Single-residue replacements in a nanobody designed against an ATP-cone domain-containing protein

The target is an ATP-cone domain-containing protein from Lactobacillaceae, possibly a single domain of it, with the sequence: MDLAKSITDAKLRVIKNDGTLIEFHPDQLRAALSEFTNNPDVIKRSEVLILTQLLSYSEIKQFDLKCIVYRTLRQLRYSKVANQYYRKKLAHEL

The starting nanobody, numbered sequentially rather than by an antibody scheme, is: QVQLVESGGGLVQAGDSLRLACAASGITVSDYAMGWFRQAPGKEREYIARIIPIDDFTYYADSVKGRYTISRDNAKNTAYLQMNSLKPEDTANYYCAAAKSFDELEKPSDYDYWGQGTQVTVSS

Co-folded model of the target and the binder:
């Protein structure tokens, strides 16, 4: 199963803080992870588990999407990537 | 109390093989990332290899790729470094290390526990 195609075909929407709906593209997730690591195994395994969880949604708040990313990185024990992601993408929203 | 004890170092000739062992207590080797570093006199500790519990993935520094193999024996709670085709440039004190984190493990500061080291000397 091609998770990236399945997510794109489902047309998952992200609800931004201002209420705007934008379409989720799997490349956005890869780009976000690539900000914090160049290890292809960390990126690939994280993408698989994150995209798998996103199959359950037709739309998701941007904050909740970020929480899924952070929680998944922590569960995989990619703690350093998770901490950098939290500091840059989540800490200001709490 | 966590303790890592390296063994298997010694004096060998270029082209020889050695196997280093890192016996662990206070942690379960199968639940930690295990890594090897080395330090030549006057140099900083150099990353060599690591194995992580996720599918026992292994990673190697370019300088040793193809010559070294990291592994572990969970029953003995021990990590290993098989070193083949040794060169004089491999002469160093070799250190075992362990980390709770599975990512970004190429610097000494990335590891939580350290052994005391075992000396490997490769003569021409």
């Amino acid at each position: 199963m091609d998770l990236a195609k399945s997510i794109t075909d489902a047309k998952l929407r992200v609800i931004k803080n201002d209420g705007t709906l934008i379409e989720f593209h799997p490349d956005q997730l890869r780009a976000a992870l690539s900000e914090f690591t160049n290890n292809p195994d960390v990126i690939k395994r994280s993408e698989v588990l994150i995209l798998t969880q996103l199959l359950s949604y037709s739309e998701i708040k941007q904050f909740d999407l970020k929480c899924i990313v952070y929680r998944t990185l922590r569960q995989l024990r990619y703690s350093k990537v998770a901490n950098q992601y939290y500091r840059k993408k989540l800490a200001h929203e709490l | 109390q966590v303790q890592l004890v390296e063994s298997g170092g010694g004096l060998v000739q270029a082209g020889d093989s050695l196997r280093l062992a890192c016996a662990a207590s206070g942690i379960t080797v199968s639940d930690y990332a295990m890594g090897w570093f080395r330090q030549a006199p006057g140099k900083e500790r150099e990353y060599i290899a690591r194995i992580i519990p996720i599918d026992d993935f292994t990673y190697y520094a370019d300088s040793v790729k193809g010559r070294y193999t990291i592994s572990r024996d969970n029953a003995k709670n021990t990590a290993y470094l098989q070193m083949n085709s040794l060169k004089p440039e491999d002469t160093a004190n070799y250190y075992c290390a362990a980390a709770k984190s599975f990512d970004e493990l190429e610097k000494p500061s990335d590891y939580d526990y350290w052994g005391q080291g075992t000396q490997v000397t490769v003569s021409s």

All structures and changes in binding described here are computed, and none has been confirmed by measurement.

The first mutant carries F102D. In the starting design, which serves as the template, Phe102 of CDR3 rests against target Arg77 and Tyr78 and makes a main-chain to main-chain hydrogen bond with Arg77. If this replacement were made, binding would be expected to be severely compromised. No reliable complex is obtained, suggesting that a small, charged side chain cannot stand in for the broad face of the ring.

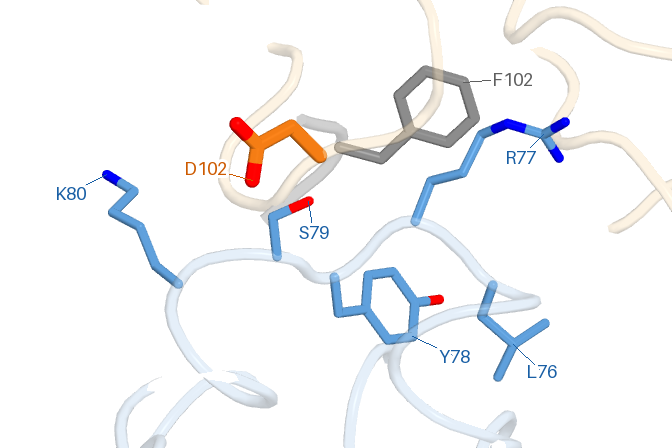
F102D near target Leu76 to Lys80, with the old side chain in gray, the new one in orange and target residues in blue. Each close-up shows one of several predicted models, with close polar atoms joined by dashes; the text goes by what most predictions agree on, which may be fewer bonds.

K100L alters a CDR3 lysine whose backbone hydrogen-bonds to target Arg77. The predicted effect is that binding gets neither stronger nor weaker. Leucine keeps the same bond, as expected of a contact that does not involve the side chain. The template is unchanged.

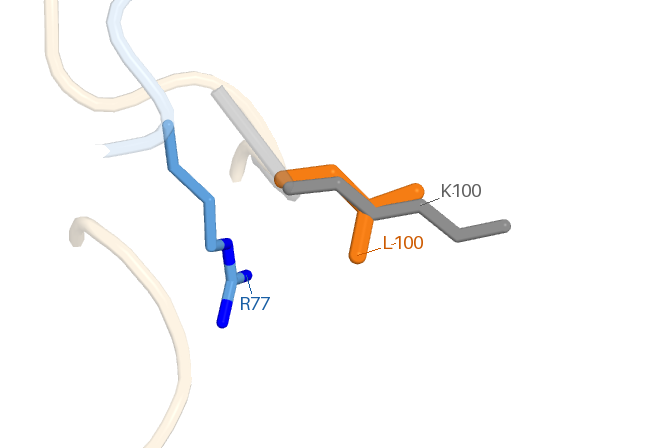
K100L beside target Arg77.

D103G removes a CDR3 side chain that lies against target Tyr78, Lys80 and Val81 and hydrogen-bonds to the backbone of Ser79, Lys80 and Val81. Judged against the template, this mutant's predicted hold on the target is far looser. It cannot be placed on the target with confidence. The aspartate probably caps the exposed amide groups at the start of a target helix, which glycine cannot do.

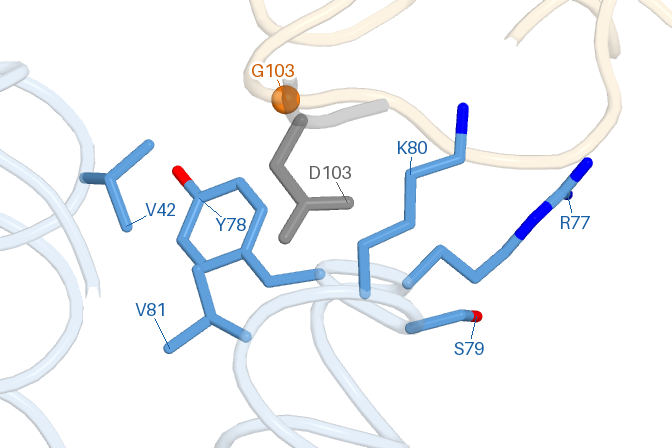
D103G laid onto the template's pose, with target Val42 and Arg77 to Val81.

In CDR1, D31G replaces an aspartate that meets target Arg77 through both a salt bridge and a backbone hydrogen bond. Modelled binding suffers greatly, and the binding mode becomes uncertain. Loss of the negative charge may be responsible, as may the added flexibility that glycine gives the loop.

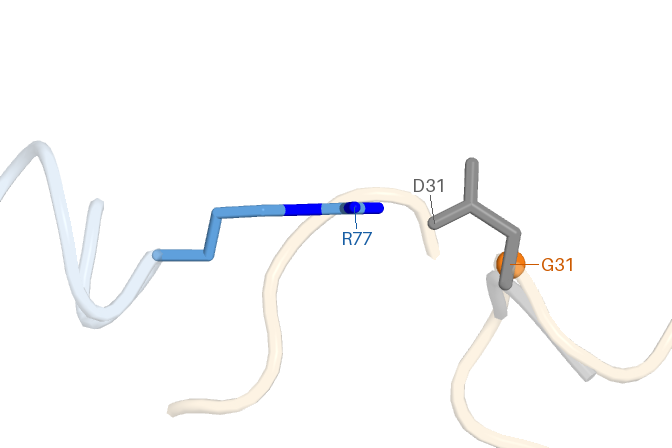
D31G laid onto the template's pose, with target Arg77.

D31E lengthens the same arginine-paired side chain by one carbon. Predicted recognition of the target is about equal to that of the template, which is retained. Glutamate preserves the backbone bond to Arg77 but not the salt bridge. That pairing therefore seems dispensable, and glycine may instead have disturbed the loop's shape or the local charge.

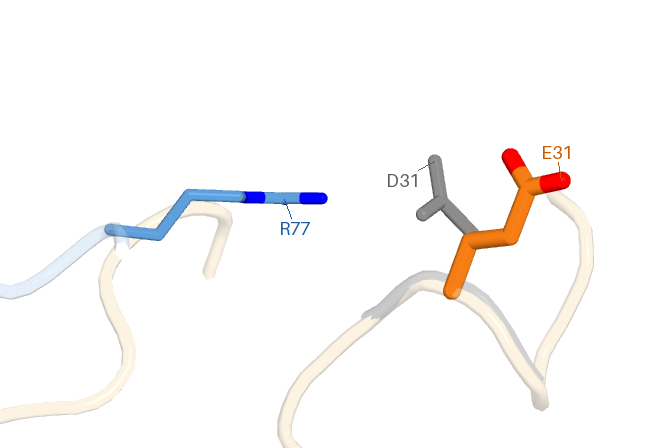
D31E beside target Arg77.

F102I exchanges the ring lying on target Arg77 and Tyr78 for a branched aliphatic group. With this replacement, binding is expected to be badly impaired. No dependable structure of the complex emerges. Hydrophobicity alone appears insufficient here, perhaps because a flat ring fits against arginine and tyrosine in a way that isoleucine cannot.

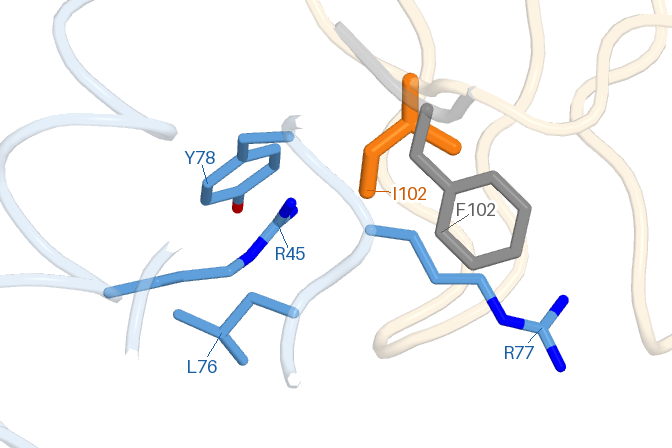
F102I with target Arg45, Leu76, Arg77 and Tyr78.

D103I puts a nonpolar residue in place of the aspartate bonded to the backbone of target Ser79 to Val81. The predicted effect is much weaker binding, and the mutant has no well-defined position on the target. Isoleucine offers bulk but no side-chain hydrogen-bond acceptor, so it would leave those amide groups without their partner.

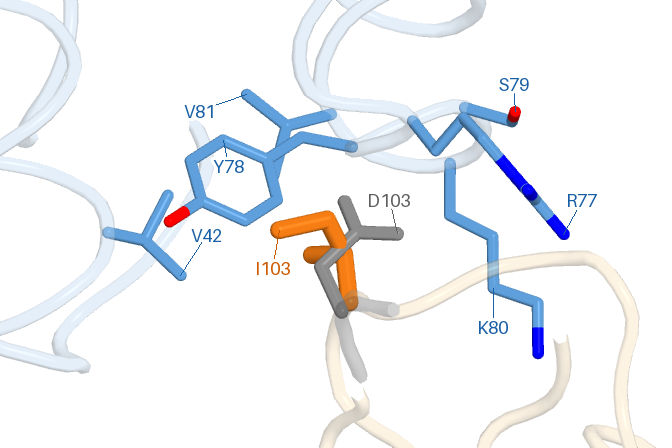
D103I laid onto the template's pose, with target Val42 and Arg77 to Val81.

D103E keeps the carboxylate that engages this stretch of target backbone but sets it on a longer arm. Relative to the template, the computed hold is far looser, again without a trustworthy complex. Taken with the glycine and isoleucine mutants, this suggests that the site needs an acceptor at just the reach of aspartate, and that charge alone is not enough.

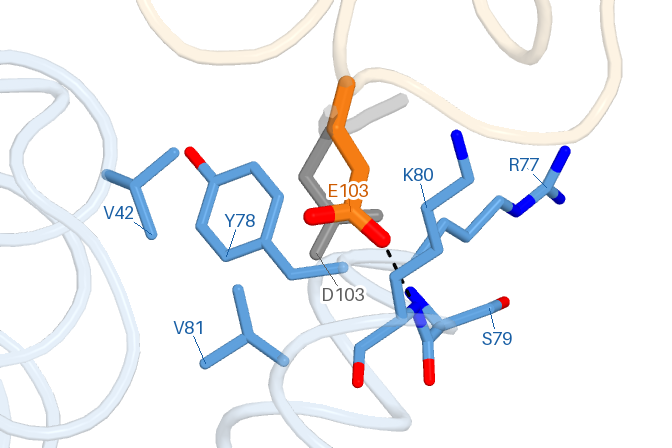
D103E with target Val42 and Arg77 to Val81.

E104S shortens the next CDR3 residue, which hydrogen-bonds to target Thr37, bonds through its backbone to Lys80 and touches Lys80 and Val81. Predicted binding suffers greatly. The modelled arrangement is too uncertain to interpret, so it is unclear whether lost glutamate contacts or an effect of serine on the loop is to blame.

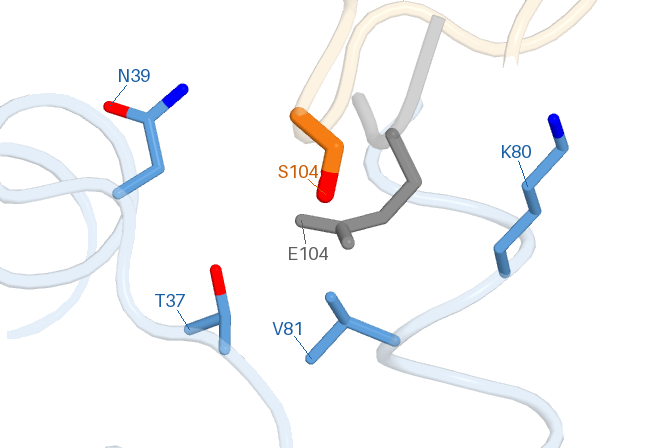
E104S with target Thr37, Asn39, Lys80 and Val81.

Y59F deletes the hydroxyl of a CDR2 tyrosine that hydrogen-bonds to target Asp41. In this mutant, modelled recognition of the target is poorer than in the template. The ring still touches Asp41, but the hydrogen bond is gone. A carboxylate is presumably better served by a hydroxyl donor than by a bare aromatic edge.

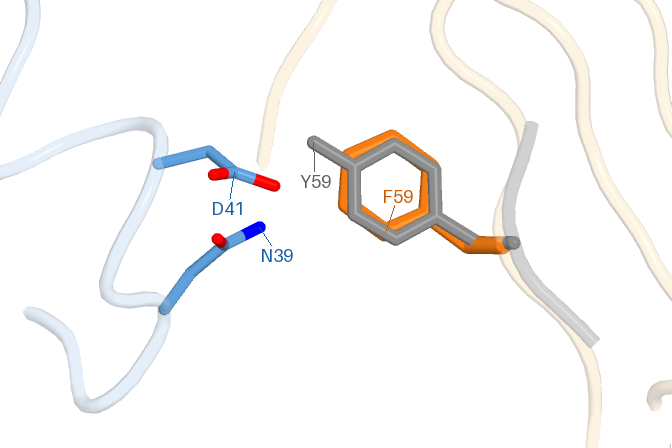
Y59F with target Asn39 and Asp41.

F57Y adds a hydroxyl to another CDR2 ring, one that leans on target Asp41. If it were made, binding would be expected to remain essentially untouched. Tyrosine sits against Asp41 as phenylalanine does and forms no new hydrogen bond, so the hydroxyl appears to add nothing. The starting design remains the template.

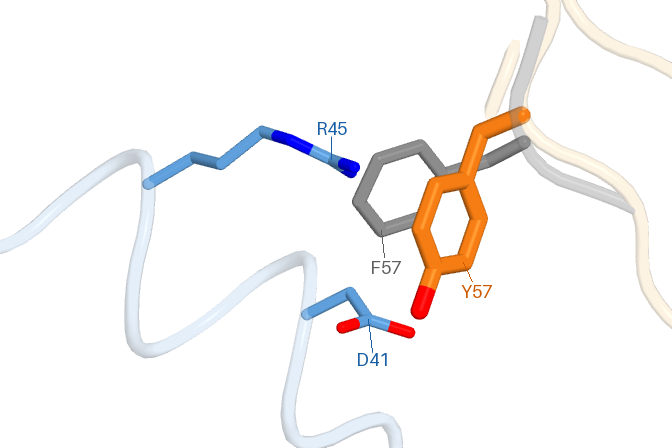
F57Y with target Asp41 and Arg45.

F102V places a small branched residue where the phenylalanine covers target Arg77 and Tyr78. The computed effect is that binding gets much weaker, and no credible complex is found. Like aspartate and isoleucine, valine lacks the wide, flat surface that this position seems to need.

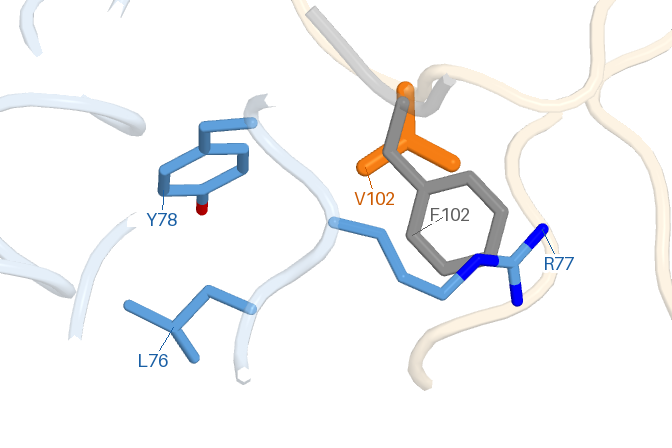
F102V with target Leu76, Arg77 and Tyr78.

I54Q introduces an amide at a CDR2 position where isoleucine nestles against target Arg45 and Tyr78. Judged against the template, the mutant's predicted hold is firmer. Glutamine keeps both contacts and adds hydrogen bonds to Tyr78 and to the backbone of Leu76. Its methylene groups probably preserve the packing while its tip reaches polar groups that isoleucine cannot use. This mutant becomes the template.

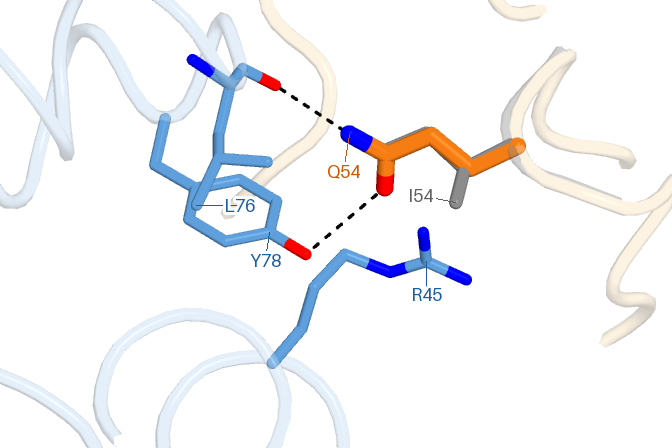
I54Q with target Arg45, Leu76 and Tyr78.

S101Q enlarges a CDR3 serine that, in this template, hydrogen-bonds to the backbone of target Arg77. Computed binding suffers. Glutamine gives up that bond and lies against Lys80, while the backbones of binder Glu104 and Asp110 both lose their hydrogen bonds to that lysine. The longer side chain probably crowds Lys80 away from its partners, and the serine is kept.

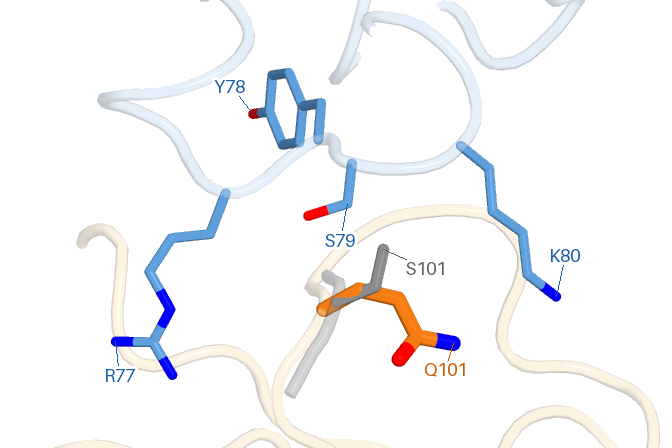
S101Q with target Arg77 to Lys80.

E104I replaces the glutamate that, in the current template, hydrogen-bonds to target Thr37, touches Lys80 and bonds to it through the backbone. Predicted recognition is far poorer than in the template, with no convincing placement on the target. A branched nonpolar group may suit these polar surroundings or the loop's shape badly, but the cause is unresolved.

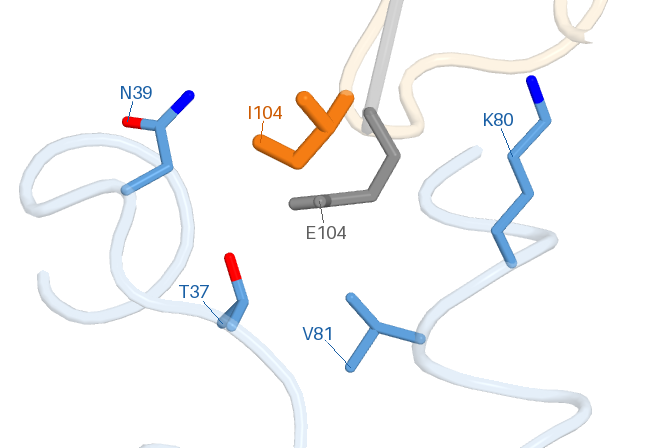
E104I laid onto the template's pose, with target Thr37, Asn39, Lys80 and Val81.

F57I substitutes an aliphatic side chain for the ring next to target Asp41. With this replacement, binding is expected to improve. Isoleucine still contacts Asp41, and binder Tyr59 now touches and hydrogen-bonds to target Asn39. Being more compact than phenylalanine or tyrosine, isoleucine may let its neighbor settle closer to the target. The template now carries I54Q and F57I.

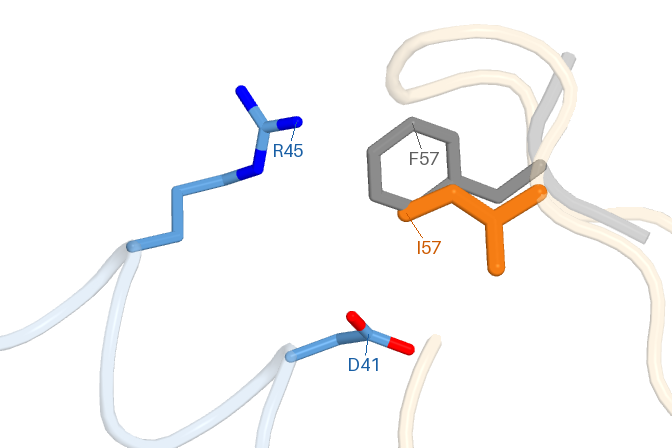
F57I with target Asp41 and Arg45.

E104G strips the side chain from the glutamate that contacts target Thr37 and Lys80. The predicted effect is that binding gets stronger, and the replacement joins the template. Glycine only grazes Lys80 and both hydrogen bonds disappear, so the contacts do not explain the gain. It may permit a loop shape that serine and isoleucine disfavor, although those were tried in earlier templates.

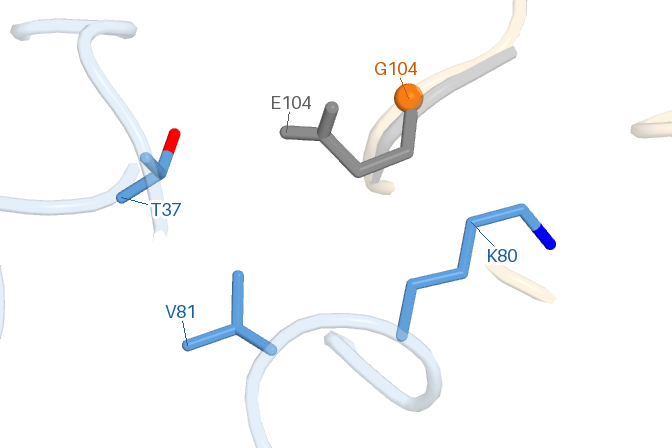
E104G with target Thr37, Lys80 and Val81.

F102I is next made in the template bearing I54Q, F57I and E104G, where Phe102 still lies on target Arg77 and Tyr78 and shares a main-chain bond with Arg77. Against this template, the predicted hold is far looser, and once more no reliable complex results. The gains elsewhere apparently do not relieve the need for the ring, so Phe102 stays.

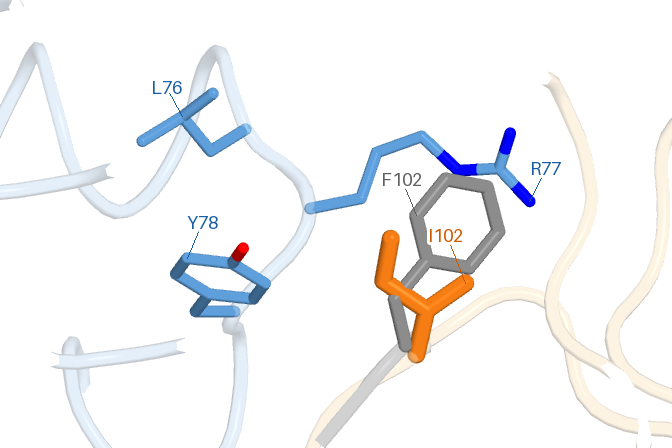
F102I with target Leu76, Arg77 and Tyr78.

The best design overall combines I54Q, F57I and E104G. It is predicted to bind far better than the starting nanobody, and its interface is modelled with confidence. Its sequence is: QVQLVESGGGLVQAGDSLRLACAASGITVSDYAMGWFRQAPGKEREYIARIIPQDDITYYADSVKGRYTISRDNAKNTAYLQMNSLKPEDTANYYCAAAKSFDGLEKPSDYDYWGQGTQVTVSS

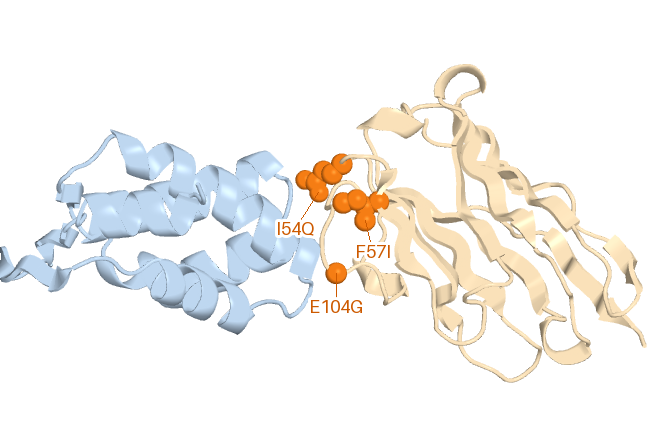
The final complex, with the target in pale blue, the binder in pale orange and the side chains that differ from the start as orange spheres.

The predictions favor a binder whose CDR3 fits closely over target Arg77 to Val81. This calls for an aromatic ring at binder position 102 against Arg77 and Tyr78, an aspartate at 103 to meet the backbone of Ser79 to Val81, and a small hydrogen-bonding residue such as serine at 101. Binder Asp110 pairs with target Lys80, and binder Asp55 with target Arg45, though neither was varied. In CDR2 the predictions favor glutamine at 54 to bond with target Leu76 and Tyr78, a compact aliphatic residue at 57, and the tyrosine hydroxyl at 59 for target Asn39 and Asp41. Positions 31 and 100 hold target Arg77 through their backbones, with either acidic residue accepted at 31 and either lysine or leucine at 100. Glycine is favored at 104 despite making little contact.

The predictions argue against small or branched residues in place of Phe102, any of the tested departures from Asp103 (even glutamate), a long side chain at 101, glycine at 31, phenylalanine at 59, and serine or isoleucine at 104.